Designing a minibinder against a bacterial nucleotidyltransferase

The site on this bacterial nucleotidyltransferase poses a mixed chemical problem. Its helices present leucines and isoleucines alongside lysine, arginine and acidic side chains, so a binder has to cover nonpolar surface while accommodating charges of both signs. The structures and outcomes described here are all computed, and none rests on a binding measurement.

Target sequence: MIKYGKFRDLLKLVEEQHHRLQALAKQADTELWVLQAVKESAVQRFETCWDCLWKVLKRYLNEELNLPEVPNAPNPILRLAGGALILPSSVGQWLKYALTRIDTSHDYSGEKADIALAILDDFVKDAVALYEKMTQERWQSDL

Starting binder, 92 residues: SSSRRSRVLLLQPFKIIDIFEKMPQEPADILEDLLVEIIDRGATPESLDALLEAARKIVDDKELVEQLAEAIREFQRELAEADEEERRRRRQ

Predicted complex (target, then binder):
């Protein structure tokens, strides 16, 4: 039986920080160091959630769909999942998340963090949809 | 402060992925894996040339190869501009 609790909890943390960042961006008097700290947290939560997500997806393809020889790397797993029609958006969109994860591991600047955060809204929507597909449960936001 | 090179390395591959989505699956898979390796190792004009040469060998659609060539030339230009900007900043 696949355990989804870690993935669910990590995704809630991403969703929360994405929501908080949107709220802070609307406030004209937010201190820059606070905004930067929340941005850095959101990126770290994305990284952790992504790393968990593709591994849970690997287990789902193997154990629930009984697919033989499931690869052990994100790109071929995403392609297999796309062919199995379980991804809520294009394989290309999911490859953009995978590349963003690689780029976050190399270095950080304010601009790179801002660009990574631009895909965060799409990522949260896609990850929630994938969670619901794999678990057959409705997403229950804590927001 | 933000790095122009980091922004180029994040955004320019997205344009290339969009072109790969227009291809048959087999050539797209090969080129996607090569692109990921190029980015992970640190993109250079030479590695981007190699990506284009691989595409010329395995992609039948000449229009898609030309779209890819244009995206790769833009990527190379943006890298060169980012590297020149960094050199100017270091001299100060």
């Amino acid at each position: 039986m696949i355990k989804y609790g870690k993935f669910r909890d990590l995704l809630k943390l991403v969703e929360e920080q994405h929501h908080r960042l949107q709220a802070l961006a609307k406030q004209a008097d937010t201190e820059l160091w606070v905004l930067q700290a929340v941005k850095e947290s959101a990126v770290q939560r994305f990284e952790t959630c992504w790393d968990c997500l593709w591994k849970v997806l690997k287990r789902y393809l193997n154990e629930e769909l009984n697919l033989p020889e499931v690869p052990n790397a994100p790109n071929p797993i995403l392609r297999l999942a796309g062919g199995a029609l379980i991804l809520p958006s294009s394989v290309g969109q999911w490859l953009k998340y995978a590349l963003t994860r690689i780029d976050t591991s190399h270095d950080y600047s304010g601009e790179k963090a801002d660009i990574a955060l631009a895909i965060l809204d799409d990522f949260v929507k896609d990850a929630v949809a994938l969670y619901e597909k794999m678990t057959q449960e409705r997403w229950q936001s804590d927001l | 402060s933000s790095s122009r090179r980091s922004r180029v390395l994040l955004l320019q591959p997205f344009k290339i992925i969009d072109i790969f989505e227009k291809m048959p699956q087999e050539p797209a898979d090969i080129l996607e894996d090569l692109l990921v390796e190029i980015i992970d190792r640190g993109a250079t004009p030479e590695s981007l040339d190699a990506l284009l040469e691989a595409a010329r060998k395995i992609v039948d659609d000449k229009e898609l190869v030309e779209q890819l060539a244009e995206a790769i030339r833009e990527f190379q230009r943006e890298l060169a501009e980012a590297d020149e900007e960094e050199r100017r900043r270091r001299r100060q």

The binder meets the target with its first two helices. Each design adds mutations to the baseline, meaning the best binder so far, and is compared with it.

Design 1. The mutation is leucine 11 to glutamate, at a first-helix position that rests on target Ile115. It is predicted to destabilize the complex. Glu11 finds no lasting partner, and binder Ile17 loses target Leu95. A carboxylate is probably a poor cover for the nonpolar isoleucine.

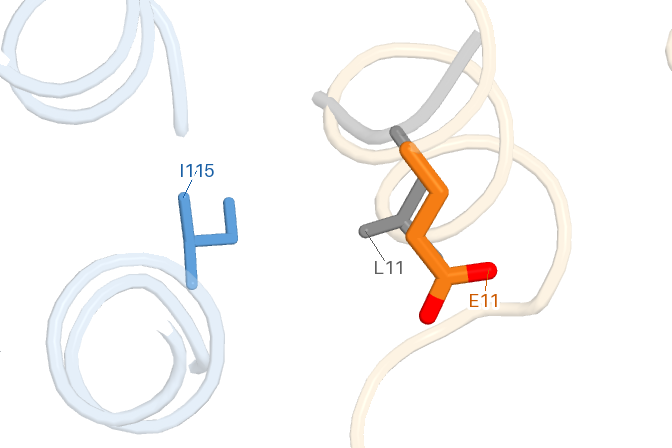
Leucine 11 to glutamate near Ile115, with the old side chain gray, the new one orange and target residues blue. These views use one predicted model apiece and draw its polar contacts as dashes; only those that persist from model to model count as bonds in the text.

Design 2. Serine 2 to lysine is paired with proline 13 to phenylalanine. The serine hydrogen-bonds to target Glu111, and the proline grazes target Leu99. The pair is predicted to destabilize the complex greatly, and no reliable binding arrangement emerges. The ring may crowd the target helix, but neither mutation is tested alone.

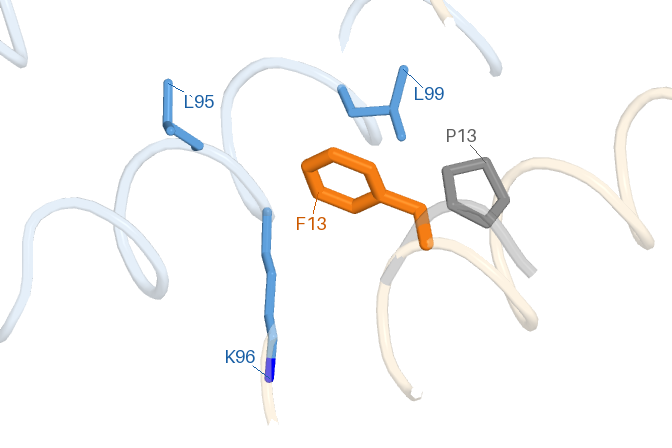
Proline 13 to phenylalanine, with target Leu95, Lys96 and Leu99.

Design 3. This design combines serine 6 to aspartate with phenylalanine 14 to glutamate. Ser6 lies against target Lys112, and Phe14 against target Lys96 and Ile119. Strong destabilization is predicted, with the binder's placement uncertain. Losing the aromatic cover is a plausible cause, as is adding acid near the target's carboxylates.

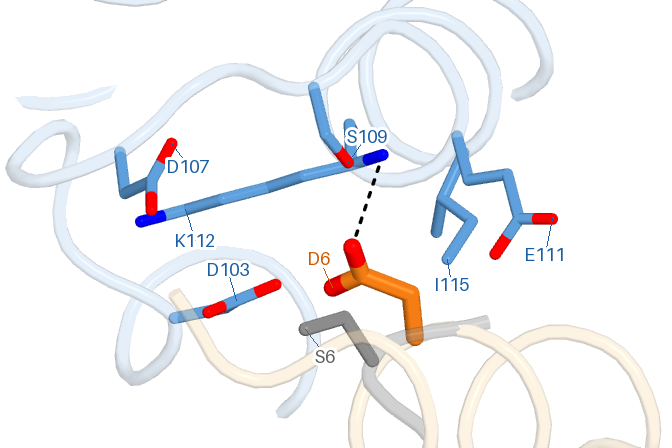
Serine 6 to aspartate, with target Asp103, Asp107, Glu111 and Lys112.

Design 4. The sole mutation is serine 6 to glutamate, again at the contact with target Lys112. The complex is predicted to be less stable. Glu6 keeps that contact and hydrogen-bonds to target Ser109, but it also approaches target Asp107, whose repulsion may outweigh the new bond.

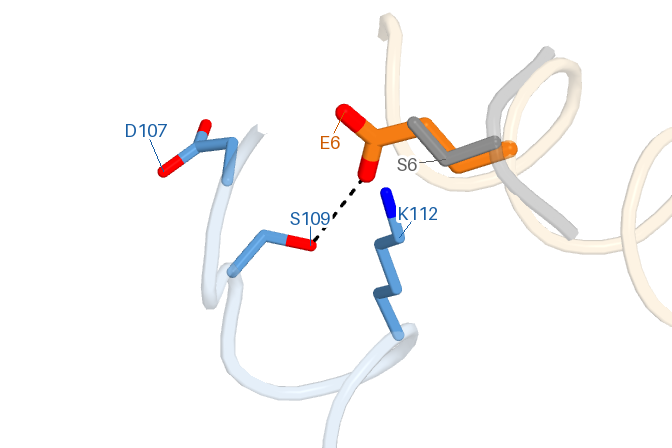
Serine 6 to glutamate, with target Asp107, Ser109 and Lys112.

Design 5. Changing glutamate 21 to glycine removes a first-helix side chain that lies against target Gly92 and hydrogen-bonds to its backbone and to target Ser90. This is predicted to destabilize the complex. Gly21 holds no contact, while binder Ile17 and Val36 lose target Leu95 and Leu99, respectively. The glutamate probably anchors this end of the interface.

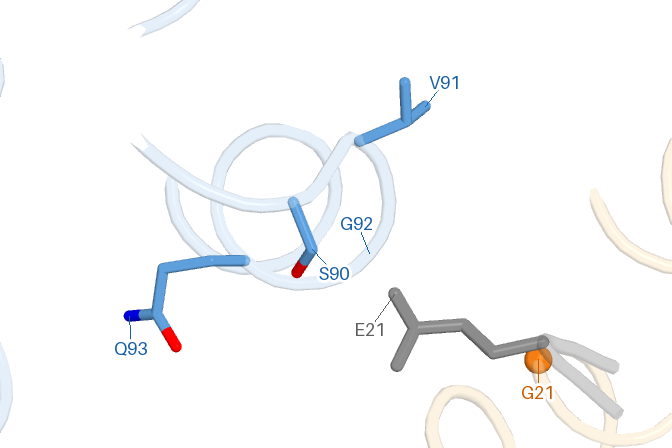
Glutamate 21 to glycine, with target Ser90, Val91, Gly92 and Gln93.

Design 6. Arginine 7 to lysine comes with isoleucine 17 to glutamine. Arg7 touches target Ile115, while Ile17 sits among target Gly92, Leu95, Lys96 and Leu99. The prediction is severe destabilization, without a dependable model of the complex. A polar amide in that largely nonpolar spot is the likelier cause, though the lysine may contribute.

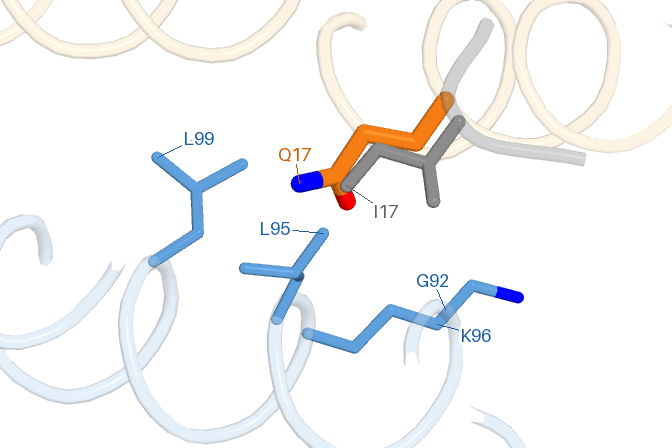
Isoleucine 17 to glutamine, with target Gly92, Leu95, Lys96 and Leu99.

Design 7. Serine 6 to glutamate and leucine 11 to glutamate are now combined, replacing residues that touch target Lys112 and Ile115, respectively. Together they are predicted to destabilize the complex, as each does alone. Glu6 again bonds to target Ser109 near Asp107, and Glu11 only brushes Ile115. Both liabilities appear to persist.

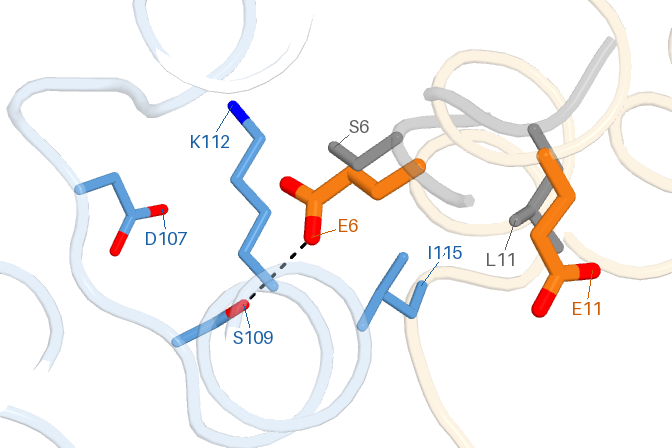
Serine 6 to glutamate and leucine 11 to glutamate, with target Asp107, Ser109, Lys112 and Ile115.

Design 8. Serine 6 to glutamate, beside target Lys112, is joined by valine 36 to phenylalanine, where the second helix touches target Leu99. The pair is predicted to stabilize the complex and becomes the baseline. Phe36 spreads across target Asn75, Leu95, Ala98, Leu99 and Ile102. Leu99 gains binder Pro13 and Phe14 as partners but loses Ile17, and Glu6 still bonds to target Ser109 near Asp107. Since Glu6 alone is unfavorable, the gain probably comes from the ring filling space that valine leaves open.

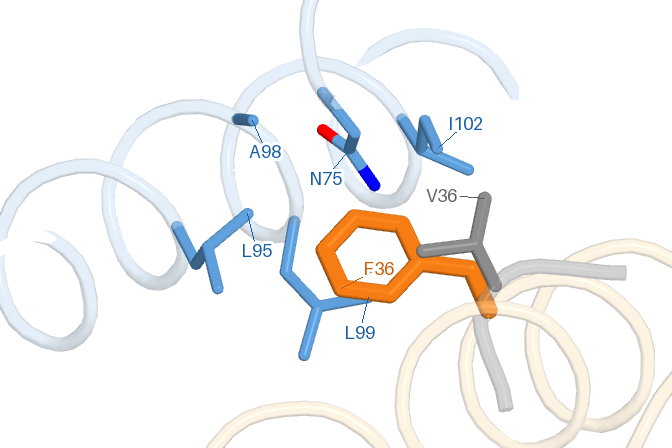
Valine 36 to phenylalanine, with target Asn75, Leu95, Ala98, Leu99 and Ile102.

Design 9. The mutation is glutamine 25 to lysine, at a second-helix position with no persistent target contact. A more stable complex is predicted, and Lys25 is carried forward. It merely grazes target Arg79, so the contacts do not explain the gain.

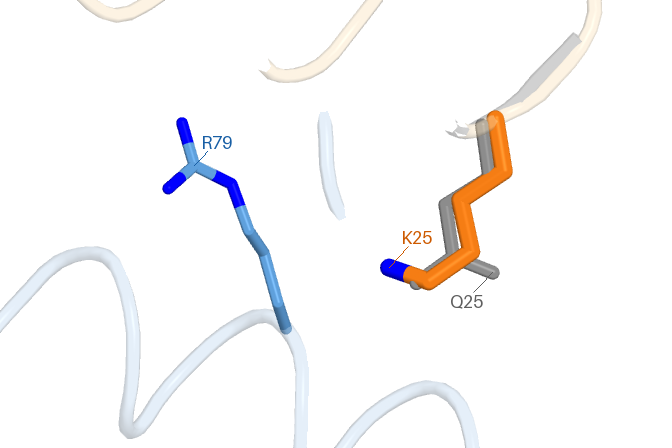
Glutamine 25 to lysine, with target Arg79.

Design 10. Phenylalanine 14 to glutamine and phenylalanine 36 to leucine replace the ring on target Lys96, Leu99 and Ile119 and the ring spanning target Asn75 to Ile102. This is predicted to destabilize the complex sharply, leaving no trustworthy docking. Reduced cover around Leu99 is a likely reason, but the two effects cannot be separated.

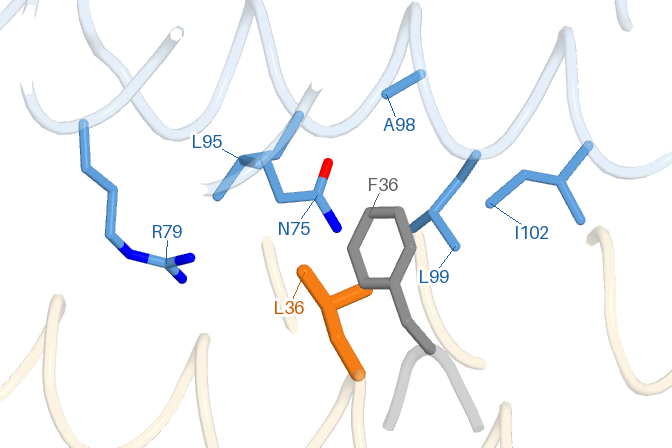
Phenylalanine 36 to leucine, with target Asn75, Leu95, Ala98, Leu99 and Ile102.

Design 11. Phenylalanine 36 to arginine changes only the residue covering target Asn75, Leu95, Ala98, Leu99 and Ile102. A large loss of stability is predicted, and the binder has no clear placement. This mostly nonpolar patch probably cannot compensate for burying a charge.

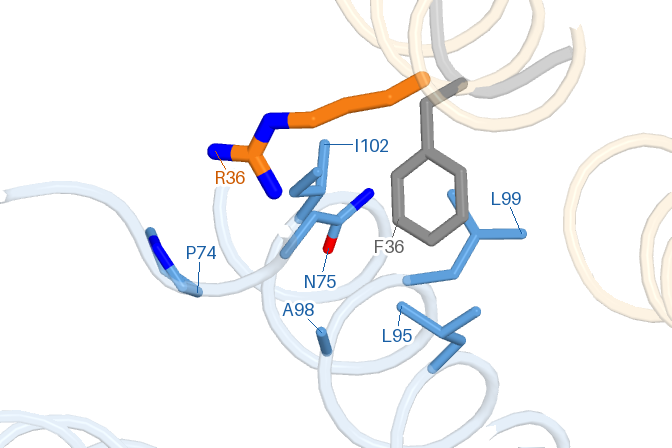
Phenylalanine 36 to arginine, with target Asn75, Leu95, Ala98, Leu99 and Ile102.

Design 12. Proline 13 to glycine accompanies glutamate 32 to asparagine. Pro13 rests on target Leu99, while Glu32, in the second helix, touches target Leu95 and forms a salt bridge with target Arg79. The pair is predicted to stabilize the complex greatly, and both mutations enter the baseline. Asn32 keeps Leu95 without the salt bridge, Gly13 scarcely reaches Leu99, and binder Leu10 now packs there. Glu6 loses its bond to target Ser109. Removing proline may let the first helix settle, or removing a charge beside Leu95 may help; neither is isolated.

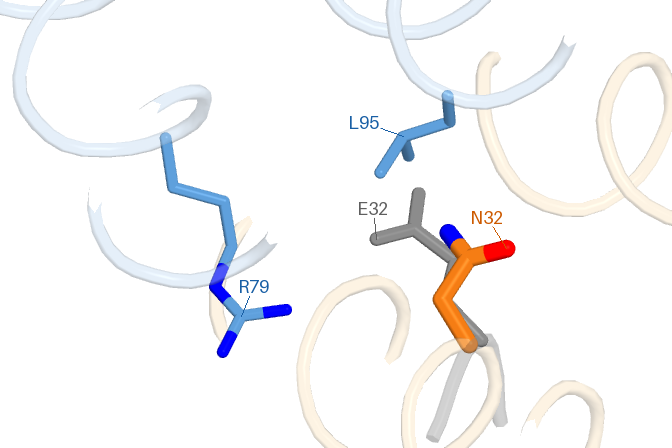
Glutamate 32 to asparagine, with target Arg79 and Leu95.

Design 13. Serine 1 to glutamine alters the free terminus, and glutamate 21 to tyrosine replaces the hydrogen-bond partner of target Ser90 and Gly92. The complex is predicted to be destabilized. Gln1 stays unengaged, and Tyr21 lies on target Val91, Gly92 and Leu95, the last of which binder Asn32 loses. The added packing apparently fails to replace the hydrogen bonds.

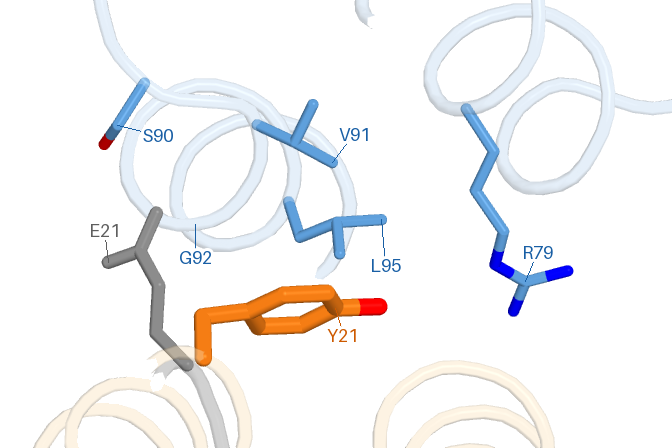
Glutamate 21 to tyrosine, with target Ser90, Val91, Gly92 and Leu95.

Design 14. Glutamate 6 to serine is paired with asparagine 32 to glutamine. Glu6 now touches target Lys112 near Asp103, and Asn32 touches target Leu95. Predicted stability is essentially unchanged, so the baseline stays. Ser6 makes only glancing contacts, and Gln32 keeps Leu95 while hydrogen-bonding to target Arg79. Binder Arg7 gains a salt bridge to target Glu111, but Glu21 loses target Ser90. These changes may offset one another.

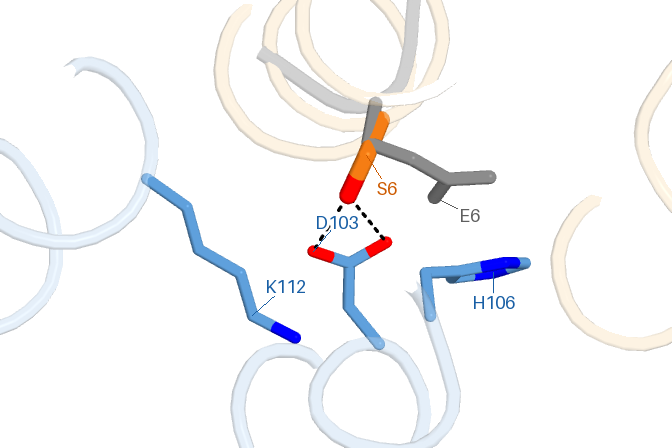
Glutamate 6 to serine, with target Asp103, His106 and Lys112.

Design 15. The mutations are aspartate 29 to glutamate and phenylalanine 36 to methionine, both in the second helix. Asp29 forms a salt bridge with target Arg79, and Phe36 covers the patch around target Leu99. They are predicted to destabilize the complex substantially. Glu29 touches Arg79 without the bridge, and Met36 keeps target Leu95, Leu99 and Ile102 but misses Asn75 and Ala98. Binder Asp33 gains a bond to Asn75, while Glu21 loses target Ser90. Either the lost bridge or the reduced coverage could be responsible.

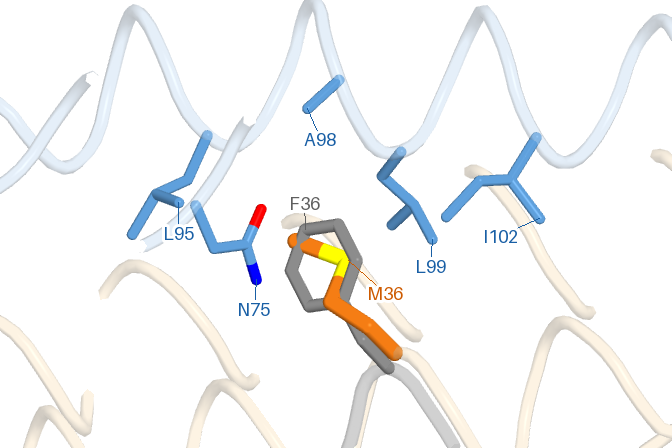
Phenylalanine 36 to methionine, with target Asn75, Leu95, Ala98, Leu99 and Ile102.

Design 16. Serine 2 to alanine comes with leucine 10 to alanine. Ser2 brushes target Asp107, while Leu10 contacts target Leu99 and Ile115. Marked destabilization is predicted. The alanines barely reach target Ile102 and Leu99, respectively. Binder Glu21 loses its bond to target Gly92, and Asp40 loses Ile102. The binder seems to shift, plausibly for want of the leucine's bulk.

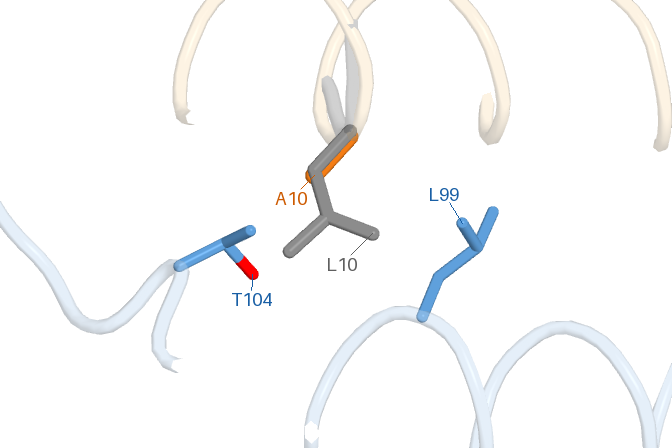
Leucine 10 to alanine, with the old binder overlaid on the new pose beside target Leu99 and Thr104.

Design 17. Glutamate 6 to glutamine, beside target Lys112 and Asp103, is combined with glutamate 21 to arginine, at the bonds to target Ser90 and Gly92. The pair is predicted to destabilize the complex heavily. Gln6 keeps Lys112 without the repulsion from Asp103. Arg21 still bonds to Ser90 and touches Gly92, but loses the backbone bond and approaches target Lys96, while binder Asp40 loses target Ile102. Reversing the charge at position 21 is the likelier cause.

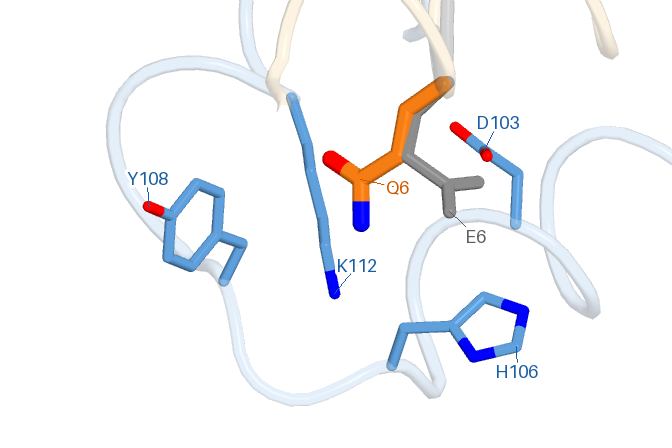
Glutamate 6 to glutamine, with target Asp103, His106, Tyr108 and Lys112.

The best binder is design 12, which is predicted to form a much more stable complex than the starting binder, with a confidently modelled interface. It carries serine 6 to glutamate, proline 13 to glycine, glutamine 25 to lysine, glutamate 32 to asparagine and valine 36 to phenylalanine.

Final sequence: SSSRRERVLLLQGFKIIDIFEKMPKEPADILNDLLFEIIDRGATPESLDALLEAARKIVDDKELVEQLAEAIREFQRELAEADEEERRRRRQ

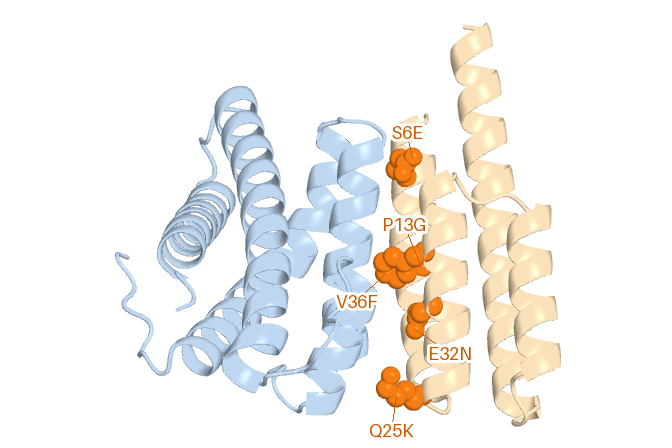
The final complex, with the target pale blue, the binder pale orange and side chains that differ from the start as orange spheres.

The predictions favor a nonpolar center with polar anchors around it. Binder Phe36 covers the patch formed by target Leu95, Ala98, Leu99 and Ile102, and Leu10, Phe14, Ile17 and Ile39 also gather on Leu99. Binder Leu11 covers target Ile115. At the edge, position 21 favors glutamate, probably for its bond to the backbone of target Gly92, which every tested replacement loses. Binder Asp18 pairs with target Lys96, and Asp29 and Asp33 pair with target Arg79. Lysine is favored at 25 for unclear reasons, while Gly13 and Asn32 are supported only as a pair. Glu6 is retained without any demonstrated benefit.

The predictions most clearly argue against glutamate at binder position 11, arginine at 36 and glycine at 21. With less certainty, because the mutations come in pairs, they also disfavor smaller or polar residues at 10, 14 and 17, a large ring at 13, and positive charge at 21 beside target Lys96.